# Side-chain substitutions in a minibinder against XisI

The surface covered by this binder lies on the XisI protein of Runella. It takes in part of a helix, several strands and neighboring loops, and it mixes hydrophobic side chains with polar and charged ones. The binder is a small helical protein of 71 residues.

Target sequence: MDKLIFYKSVVQNIMNTIVSDFQSATQPFQMQMIKDDSHGQYLLFQNDWHNERRLYGPILHMEVASSGKVWIHYDGTDLVVVEQLLEAGIPKEDIVLGLRSPVVRTDTGFAVA

Starting binder sequence: MPELSEEEIEEIFKLAVKILKRNDVEGLSPLKEPLSKLSKEQGDELIDRLFDVVPNFPKYYAFFERIIRKN

Modelled complex:
């Protein structure tokens, strides 16, 4: 299997599990998966209401770059998505913690870019 | 599933407000264990209180809701 195809499948599986967890609740629609497979962009987006309060914005944003790196651009979940990527077999050197500045990334043991 | 006392819930609320004032999604992990102790009803009430006092609470809603709904 092509590495990029494998990484894209891992990312999508993680996001689909999160969506499924939310859809099994009593609320039928709380979260949307928005994706561009050709550019390796995957976004979970909240788009709902809690009573009179608007819930609108990103929940999780990952990218599978053509370089073969998986970027975590935003993670507002309780899952610690980087650990799920590791458990699925994506090595640390292929994961970029994009939610940190490039300077901070040099101390993480993950890829800088 | 034992419910927490009102004093214990208030301590969790204060901790949540303190952490959320930093306005940083990255710093939420200390809340996972305390929030897991709340019943669903207690957690829903806490969420409503946080909407009232934390200006950017919608940014954090998915984190709280996902933990609370498992309780």
């Amino acid at each position: 299997m092509d590495k990029l195809i494998f990484y894209k499948s891992v990312v999508q599986n993680i996001m689909n599990t999160i969506v499924s967890d939310f859809q099994s609740a009593t609320q039928p629609f709380q979260m949307q998966m928005i994706k561009d497979d050709s550019h390796g962009q995957y976004l979970l987006f909240q788009n709902d209401w809690h009573n009179e309060r608007r819930l609108y914005g990103p929940i999780l944003h990952m990218e599978v770059a053509s370089s073969g790196k998986v970027w975590i651009h935003y993670d507002g979940t309780d899952l610690v998505v980087v650990e799920q990527l590791l458990e699925a077999g994506i090595p640390k050197e292929d994961i970029v913690l994009g939610l940190r500045s490039p300077v901070v990334r040099t101390d993480t043991g993950f890829a800088v870019a | 599933m034992p419910e927490l006392s009102e004093e214990e819930i208030e301590e969790i609320f204060k901790l949540a407000v303190k952490i959320l004032k930093r306005n940083d999604v990255e710093g939420l992990s200390p809340l996972k264990e305390p929030l897991s102790k709340l019943s669903k009803e207690q957690g829903d009430e806490l969420i409503d209180r946080l909407f009232d006092v934390v200006p950017n609470f919608p940014k954090y809603y998915a984190f709280f809701e996902r933990i609370i709904r498992k309780n």

All structures here are models, and whether a change raises or lowers binding comes from calculation, with no measurement to confirm it. Each mutant is compared with the parent sequence, meaning the best design up to that point. The starting binder has no reliably modelled position on the target.

## A62F

Replacing Ala62 in binder helix 4 with phenylalanine is predicted to be beneficial. The binder now takes a defined position, with the new ring against target residues Ile18, Phe22, Phe29, Met31, Ile59 and Thr77. These form a largely hydrophobic pocket, which a ring can presumably fill where alanine's methyl group cannot. The mutant becomes the parent sequence.

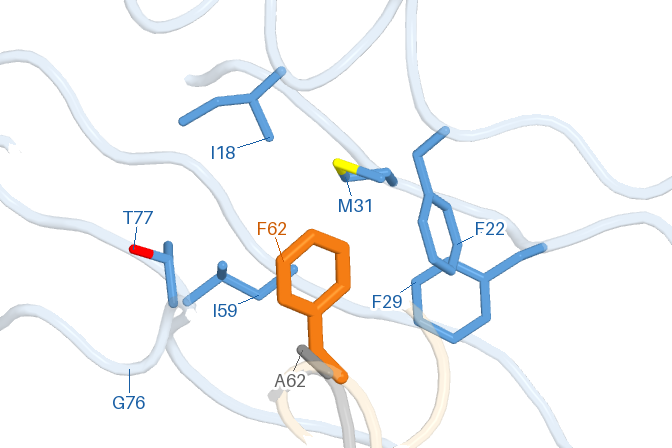
The A62F site, with the old side chain in gray, the new one in orange and target residues, including Ile18, Phe22 and Met31, in blue. In every panel, a dashed line is a polar contact in that particular model; only those that persist from model to model count as bonds in the text.

## Y61M and E65Y

The calculation favors this pair of helix 4 substitutions, and both are carried forward. Met61 keeps the contacts of Tyr61 with target Phe29, His50 and Leu55 but loses its hydrogen bond to His50. Tyr65 takes over that bond and touches the same residues, whereas Glu65 lay against target Phe22. Fuller coverage of this patch may explain the gain. Elsewhere, binder Lys32 forms a salt bridge with target Asp78, and binder Asp44 engages His50.

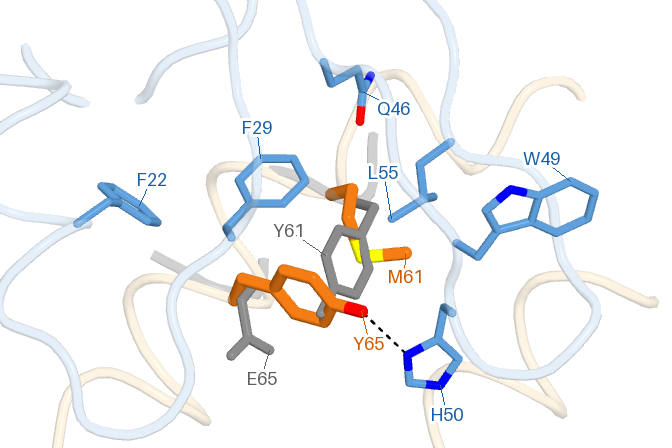
Y61M and E65Y near target Phe29, His50 and Leu55.

## F51W

Exchanging Phe51 in helix 3 for tryptophan is predicted to be neutral. The larger ring still meets target His50, Arg53 and Leu55 and adds Arg54, but binder Asp44 and Asp48 lose hydrogen bonds to target His50 and Asn51, respectively. Gains and losses may cancel, and the parent sequence keeps Phe51.

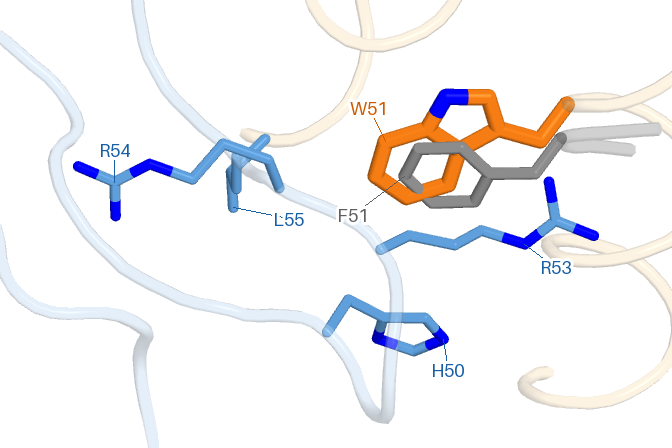
F51W beside target His50, Arg53, Arg54 and Leu55.

## P58T, F62G and K70F

With two substitutions in helix 4 and one in the terminal loop, this mutant scores far below the parent sequence and is dropped. No dependable binding arrangement remains. In the parent, Pro58 touches target Gln46 and Leu55, Phe62 occupies the pocket, and Lys70 has no steady partner. Glycine would empty the pocket and tends to weaken helices, making F62G the likeliest cause, though it is not isolated here.

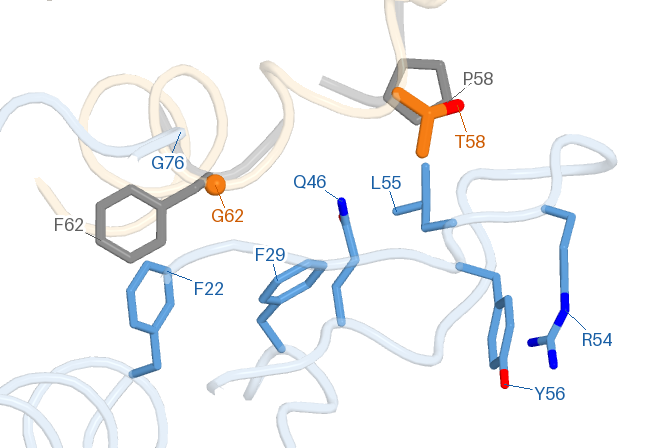
F62G and P58T with target Phe22, Phe29, Gln46 and Leu55.

## D52E

Lengthening Asp52 in helix 3 to glutamate has a negative predicted effect, so aspartate stays. Either acid forms a salt bridge with target Arg53, and that contact does not explain the difference. The cost may lie elsewhere, since binder Asp44 loses its hold on target His50 and binder Tyr65 trades target Leu55 for Pro28.

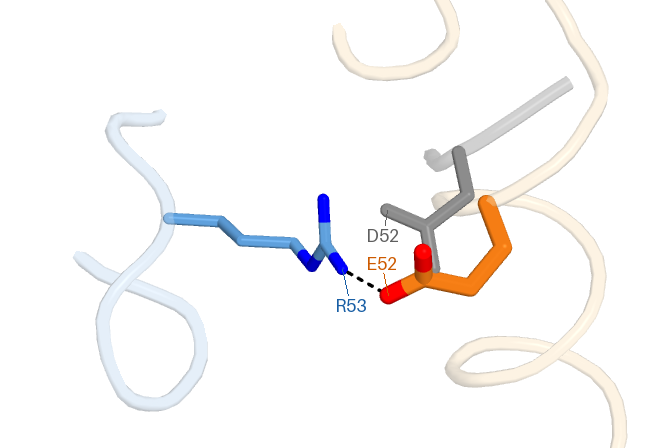
D52E next to target Arg53.

## F51Y and P58Y

Tyrosines at position 51 in helix 3 and position 58 in helix 4 are predicted to destabilize the complex severely, and neither is kept. The binder can no longer be placed with confidence. Both original residues rest on target Leu55. Since position 51 tolerates tryptophan, crowding at position 58 is a reasonable suspicion, although the added hydroxyl at 51 could also matter.

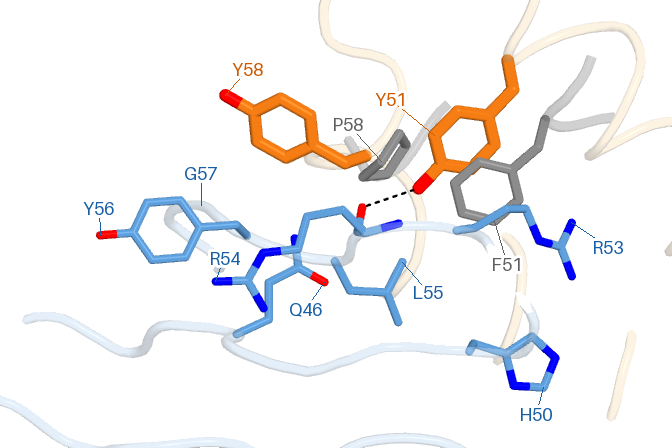
P58Y and F51Y around target Gln46, Arg53 and Leu55.

## D44I

Isoleucine in place of Asp44, in helix 3, is disfavored by the calculation and is not retained. Asp44 lies against target His50 and shares a hydrogen bond with it that involves the backbone; Ile44 only grazes that residue. Binder Asp48 gains a bond to His50 but loses those to target Asn51 and Arg53. A branched hydrophobic side chain seems to disturb this polar network.

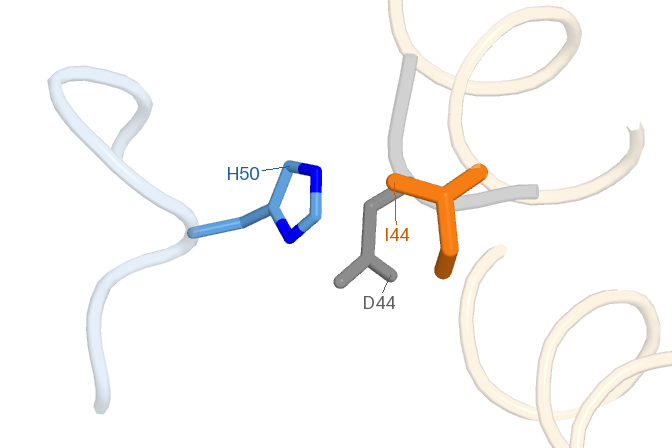
D44I beside target His50.

## P58N

Changing Pro58 in helix 4 to asparagine scores above the parent sequence, and the mutant takes its place. The backbone hydrogen bond to target Gln46 survives, while contact with Leu55 is lost. Binder Tyr65 moves from Leu55 toward target Phe22 and Pro28, and binder Arg69 gains a main-chain bond with target Thr26. The benefit may be indirect, with removal of the rigid proline letting the helix settle differently.

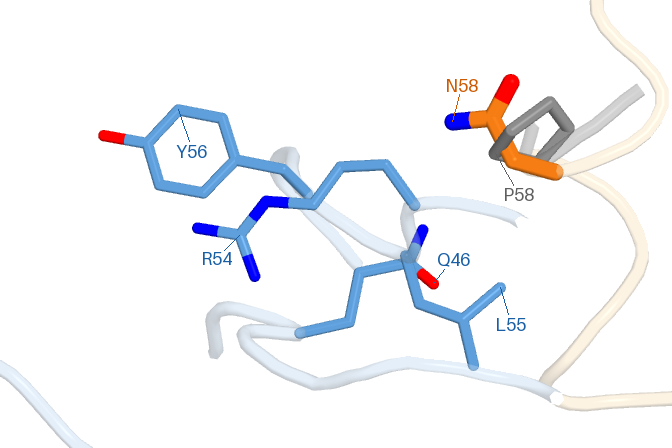
P58N near target Gln46, Leu55 and Tyr56.

## M61N, R66Y and R69A

These substitutions, in helix 4 and the following loop, are predicted to be strongly deleterious and are discarded. The model yields no trustworthy placement. In the parent sequence, Met61 contacts target His50 and Leu55, Arg66 pairs with target Asp78, and Arg69 hydrogen-bonds to target Thr26 and Gln27. Tyrosine cannot replace the salt bridge, but the blame cannot be assigned to any one change.

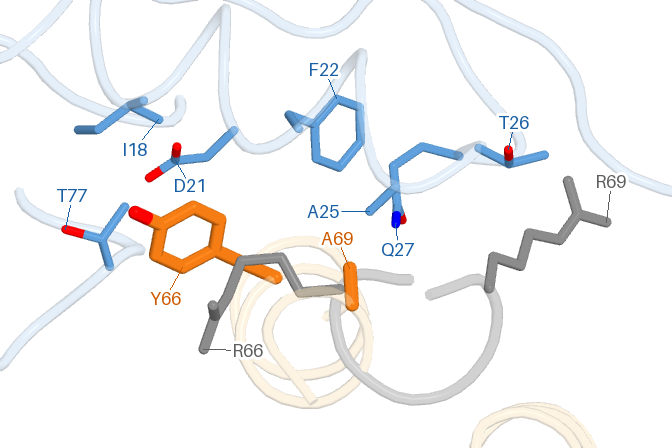
R66Y and R69A with target Phe22, Thr26, Gln27 and Thr77.

## M61A, R69F and N71Q

The predicted effect of this combination, in helix 4 and the terminal loop, is strongly positive, and it becomes the parent sequence. Ala61 largely gives up methionine's contacts with target His50 and Leu55, while binder Tyr65 regains Leu55. Phe69 replaces arginine's bonds to target Thr26 and Gln27 with a main-chain bond to Gln27, and rests against Gln27 and His50.

Where Asn71 only brushed target Thr26, Gln71 lies against Ala25 and Thr26 and hydrogen-bonds to the backbone of both. Binder Asp44 and Asn58 also gain bonds, to target Asn51 and the Tyr56 backbone. A better-secured tail is a plausible explanation, although the credit belongs to the set.

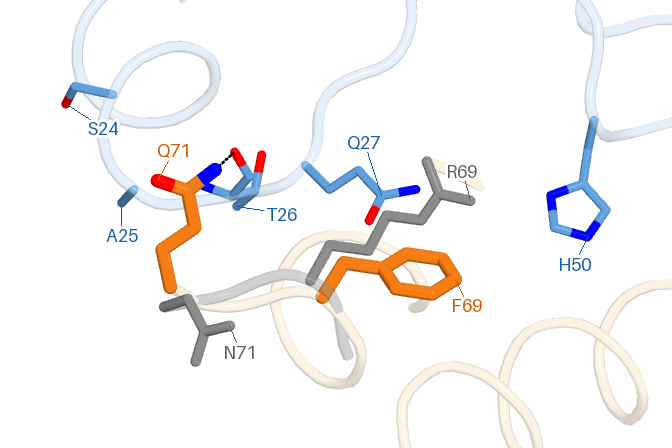
R69F and N71Q beside target Ala25, Thr26, Gln27 and His50.

## K40R, I47V and K70N

This mutant, altered twice in helix 3 and once in the terminal loop, is strongly disfavored by the calculation and is set aside. Locally, little changes: position 40 still skims target Gln27, Val47 contacts target His50 as isoleucine did, and Asn70 sits closer to target Ala25 than lysine did. However, binder Phe69 and Gln71 lose their main-chain pairing with target Gln27 and Ala25, and Phe69 leaves His50. Displacement of the tail may account for the penalty.

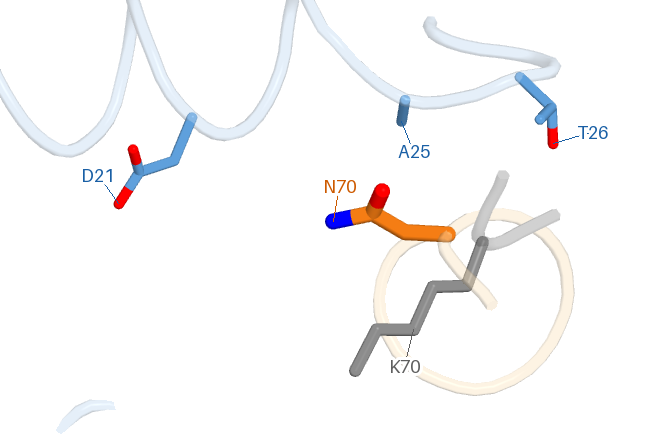
K70N near target Asp21, Ala25 and Thr26.

## F69Q

Substituting glutamine for Phe69 in the terminal loop is predicted to destabilize the complex greatly, so phenylalanine remains. Gln69 hydrogen-bonds to the backbone of target Gln27 but lacks the ring's contacts with Gln27 and His50. The whole binder shifts, separating its Asp44 from His50 and breaking the salt bridge between its Lys32 and target Asp78. As the only change, this suggests that the ring helps set the binder's orientation.

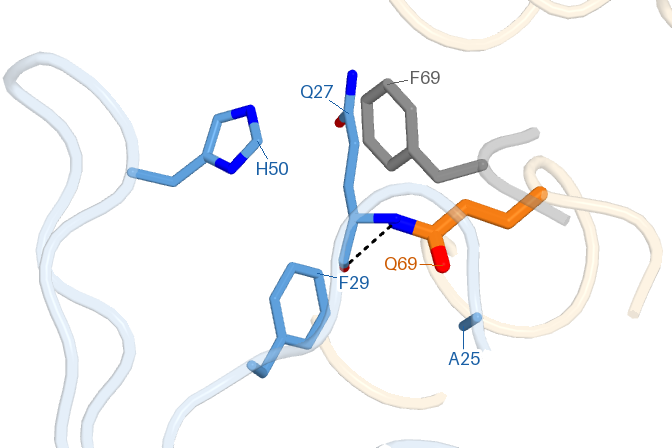
F69Q with target Gln27, Phe29 and His50.

## K32E and Q71L

Together, these substitutions in helix 2 and at the C-terminus score far below the parent sequence, which is retained. Glu32 turns the salt bridge with target Asp78 into a close approach of like charges. Leu71 makes only slight contact with target Ala25 and loses glutamine's hydrogen bonds, while binder Phe69 leaves target His50. Repulsion and a loosened tail could both contribute.

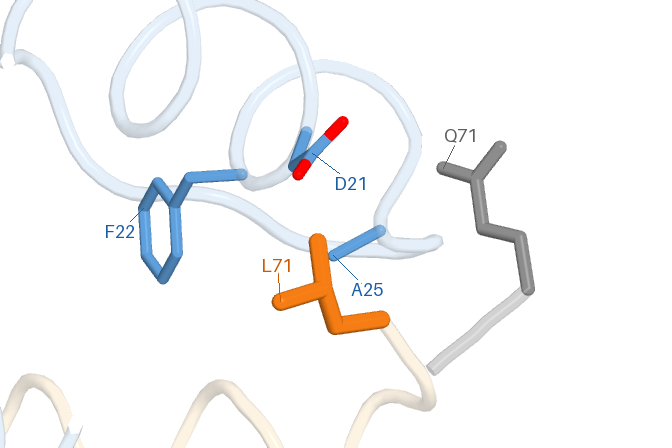
Q71L near target Asp21, Phe22 and Ala25, with the old binder superimposed on the new pose.

## D44Q, D48H and K59Q

For these changes in helices 3 and 4, the predicted effect is strongly negative, and none is adopted. The binder's position becomes uncertain. In the parent sequence, Asp44 and Asp48 bond to target His50, Asn51 and Arg53, including a salt bridge from Asp48 to Arg53, whereas Lys59 hardly reaches the target. Removing both acids probably matters most.

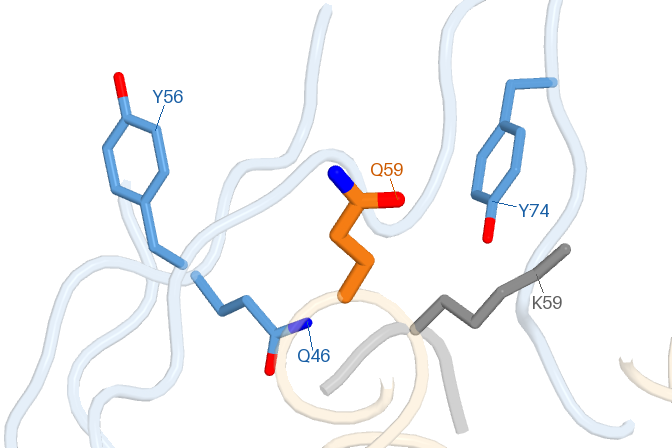
K59Q near target Gln46, Tyr56 and Tyr74.

## D48W and F62M

This pair, in helices 3 and 4, is predicted to be highly deleterious and is not carried forward. No convincing complex is modelled. Tryptophan cannot reproduce the salt bridge from Asp48 to target Arg53, and methionine, though hydrophobic, lacks the broad, rigid face that Phe62 presents to the pocket. Either loss might be enough.

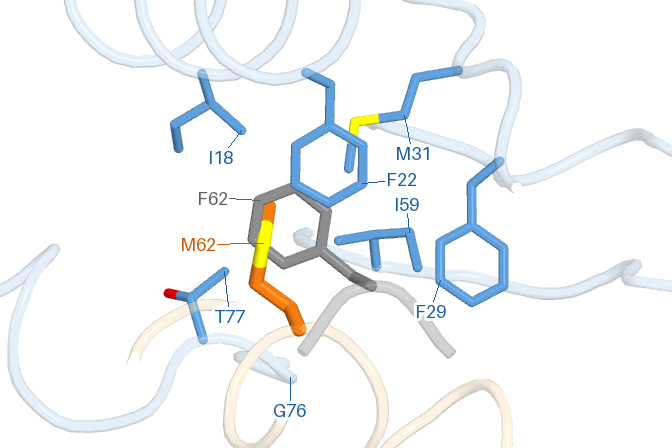
F62M among target Ile18, Phe22, Met31 and Ile59.

## F62T

The calculation strongly disfavors threonine at position 62 in helix 4, and Phe62 stays. This substitution alone leaves the binder without a defined position. In the parent sequence, the ring contacts target Ile18, Phe22, Met31, Ile59, Thr77 and Leu79. Threonine is small and partly polar and, like the original alanine, probably leaves that pocket unfilled.

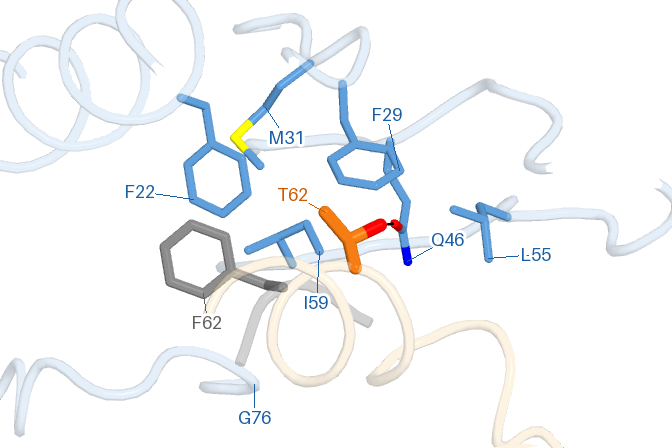
F62T with target Phe22, Phe29, Met31 and Ile59.

## K32I, K59M and F69N

Made in helix 2, helix 4 and the terminal loop, these substitutions have a large negative predicted effect and are left behind. Ile32 touches target Asp78 but cannot pair with its charge, and Met59 gains a backbone hydrogen bond to target Tyr74. Asn69 abandons target Gln27 and His50 and only brushes Pro28. The binder shifts and its Asp44 disengages, echoing F69Q and suggesting that loss of the ring contributes.

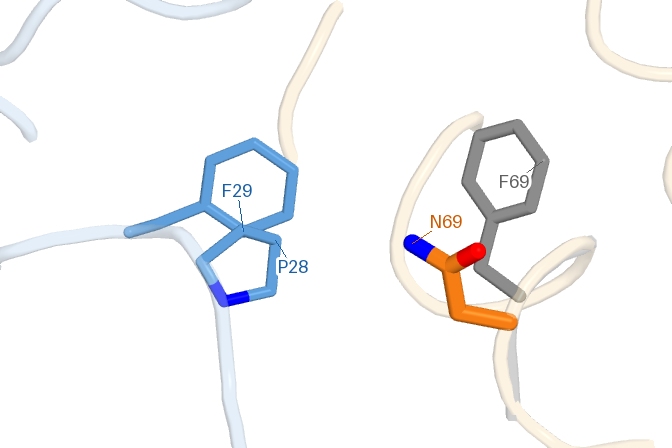
F69N near target Pro28 and Phe29, with the old binder superimposed on the new pose.

## Y65A and Q71N

Shortening these side chains, in helix 4 and at the C-terminus, is predicted to destabilize the complex sharply, and the parent sequence stands. The binder has no reliable placement. Alanine cannot span target Phe22, Pro28, Phe29, His50 and Leu55 as Tyr65 does, or hydrogen-bond to His50 through its side chain. Asn71 already occurred in well-defined complexes, so Y65A is the likelier cause.

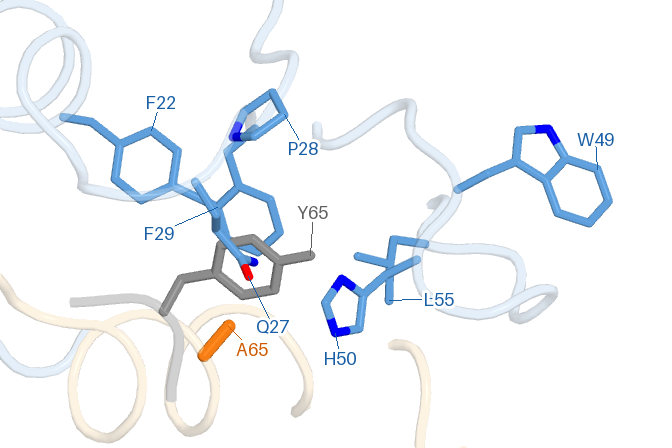
Y65A amid target Phe22, Pro28, Phe29, His50 and Leu55.

## I47L, Y65N and F69V

This mutant, changed in helix 3, helix 4 and the terminal loop, scores far below the parent sequence and is not kept. Again the model cannot settle on a complex. All three original residues contact target His50. Leucine is a modest change, but asparagine and valine remove aromatic rings, probably stripping much of the cover from His50 and its neighbors.

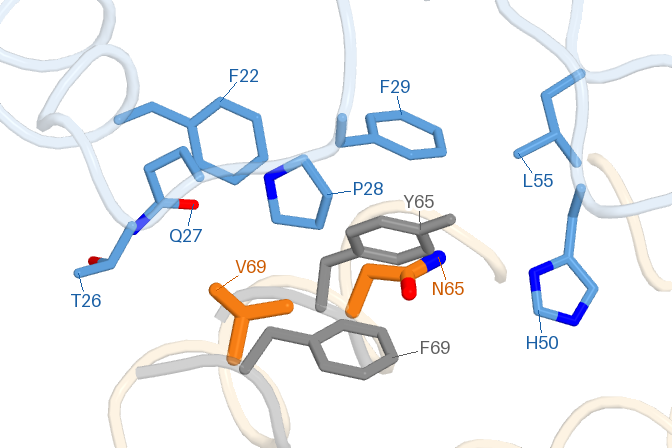
Y65N and F69V with target Gln27, Phe29, His50 and Leu55.

## The resulting design

The best design is the mutant formed by M61A, R69F and N71Q. Relative to the start it carries P58N, Y61A, A62F, E65Y, R69F and N71Q, is predicted to bind far better, and has a confidently modelled interface.

Final binder sequence: MPELSEEEIEEIFKLAVKILKRNDVEGLSPLKEPLSKLSKEQGDELIDRLFDVVPNFNKYAFFFYRIIFKQ

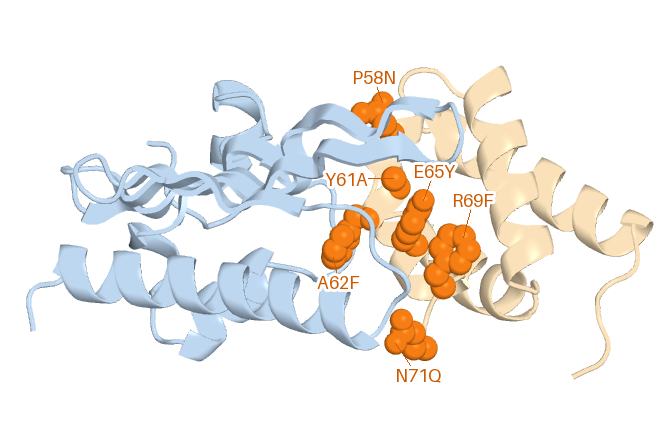
The whole final complex, with the target in pale blue, the binder in pale orange and side chains that differ from the start as orange spheres.

## What this target wants from a binder

The predictions favor an aromatic core. Binder Phe62 fills the pocket around target Ile18, Phe22, Met31 and Ile59, Tyr65 covers the patch around target Phe29, His50 and Leu55, and Phe69 rests on target Gln27 and His50. Single substitutions support the rings at 62 and 69, while the case for Tyr65 rests on combined changes. Binder position 61 can be small, asparagine is preferred to proline at 58, and tryptophan offers no advantage over phenylalanine at 51.

Around this core, the models favor complementary polar groups. Binder aspartates at 44, 48 and 52 face target His50, Asn51 and Arg53, binder Lys32 and Arg66 pair with target Asp78, and binder Glu26 pairs with target Arg100. The tail, ending in Gln71, bonds to the target backbone from Ala25 to Gln27.

The calculations argue against threonine at binder position 62, glutamine at 69, isoleucine at 44 and even glutamate at 52. Less directly, they discourage removing the ring at 65, adding bulk at 58, placing an acid opposite target Asp78, or pulling the tail from its backbone partners.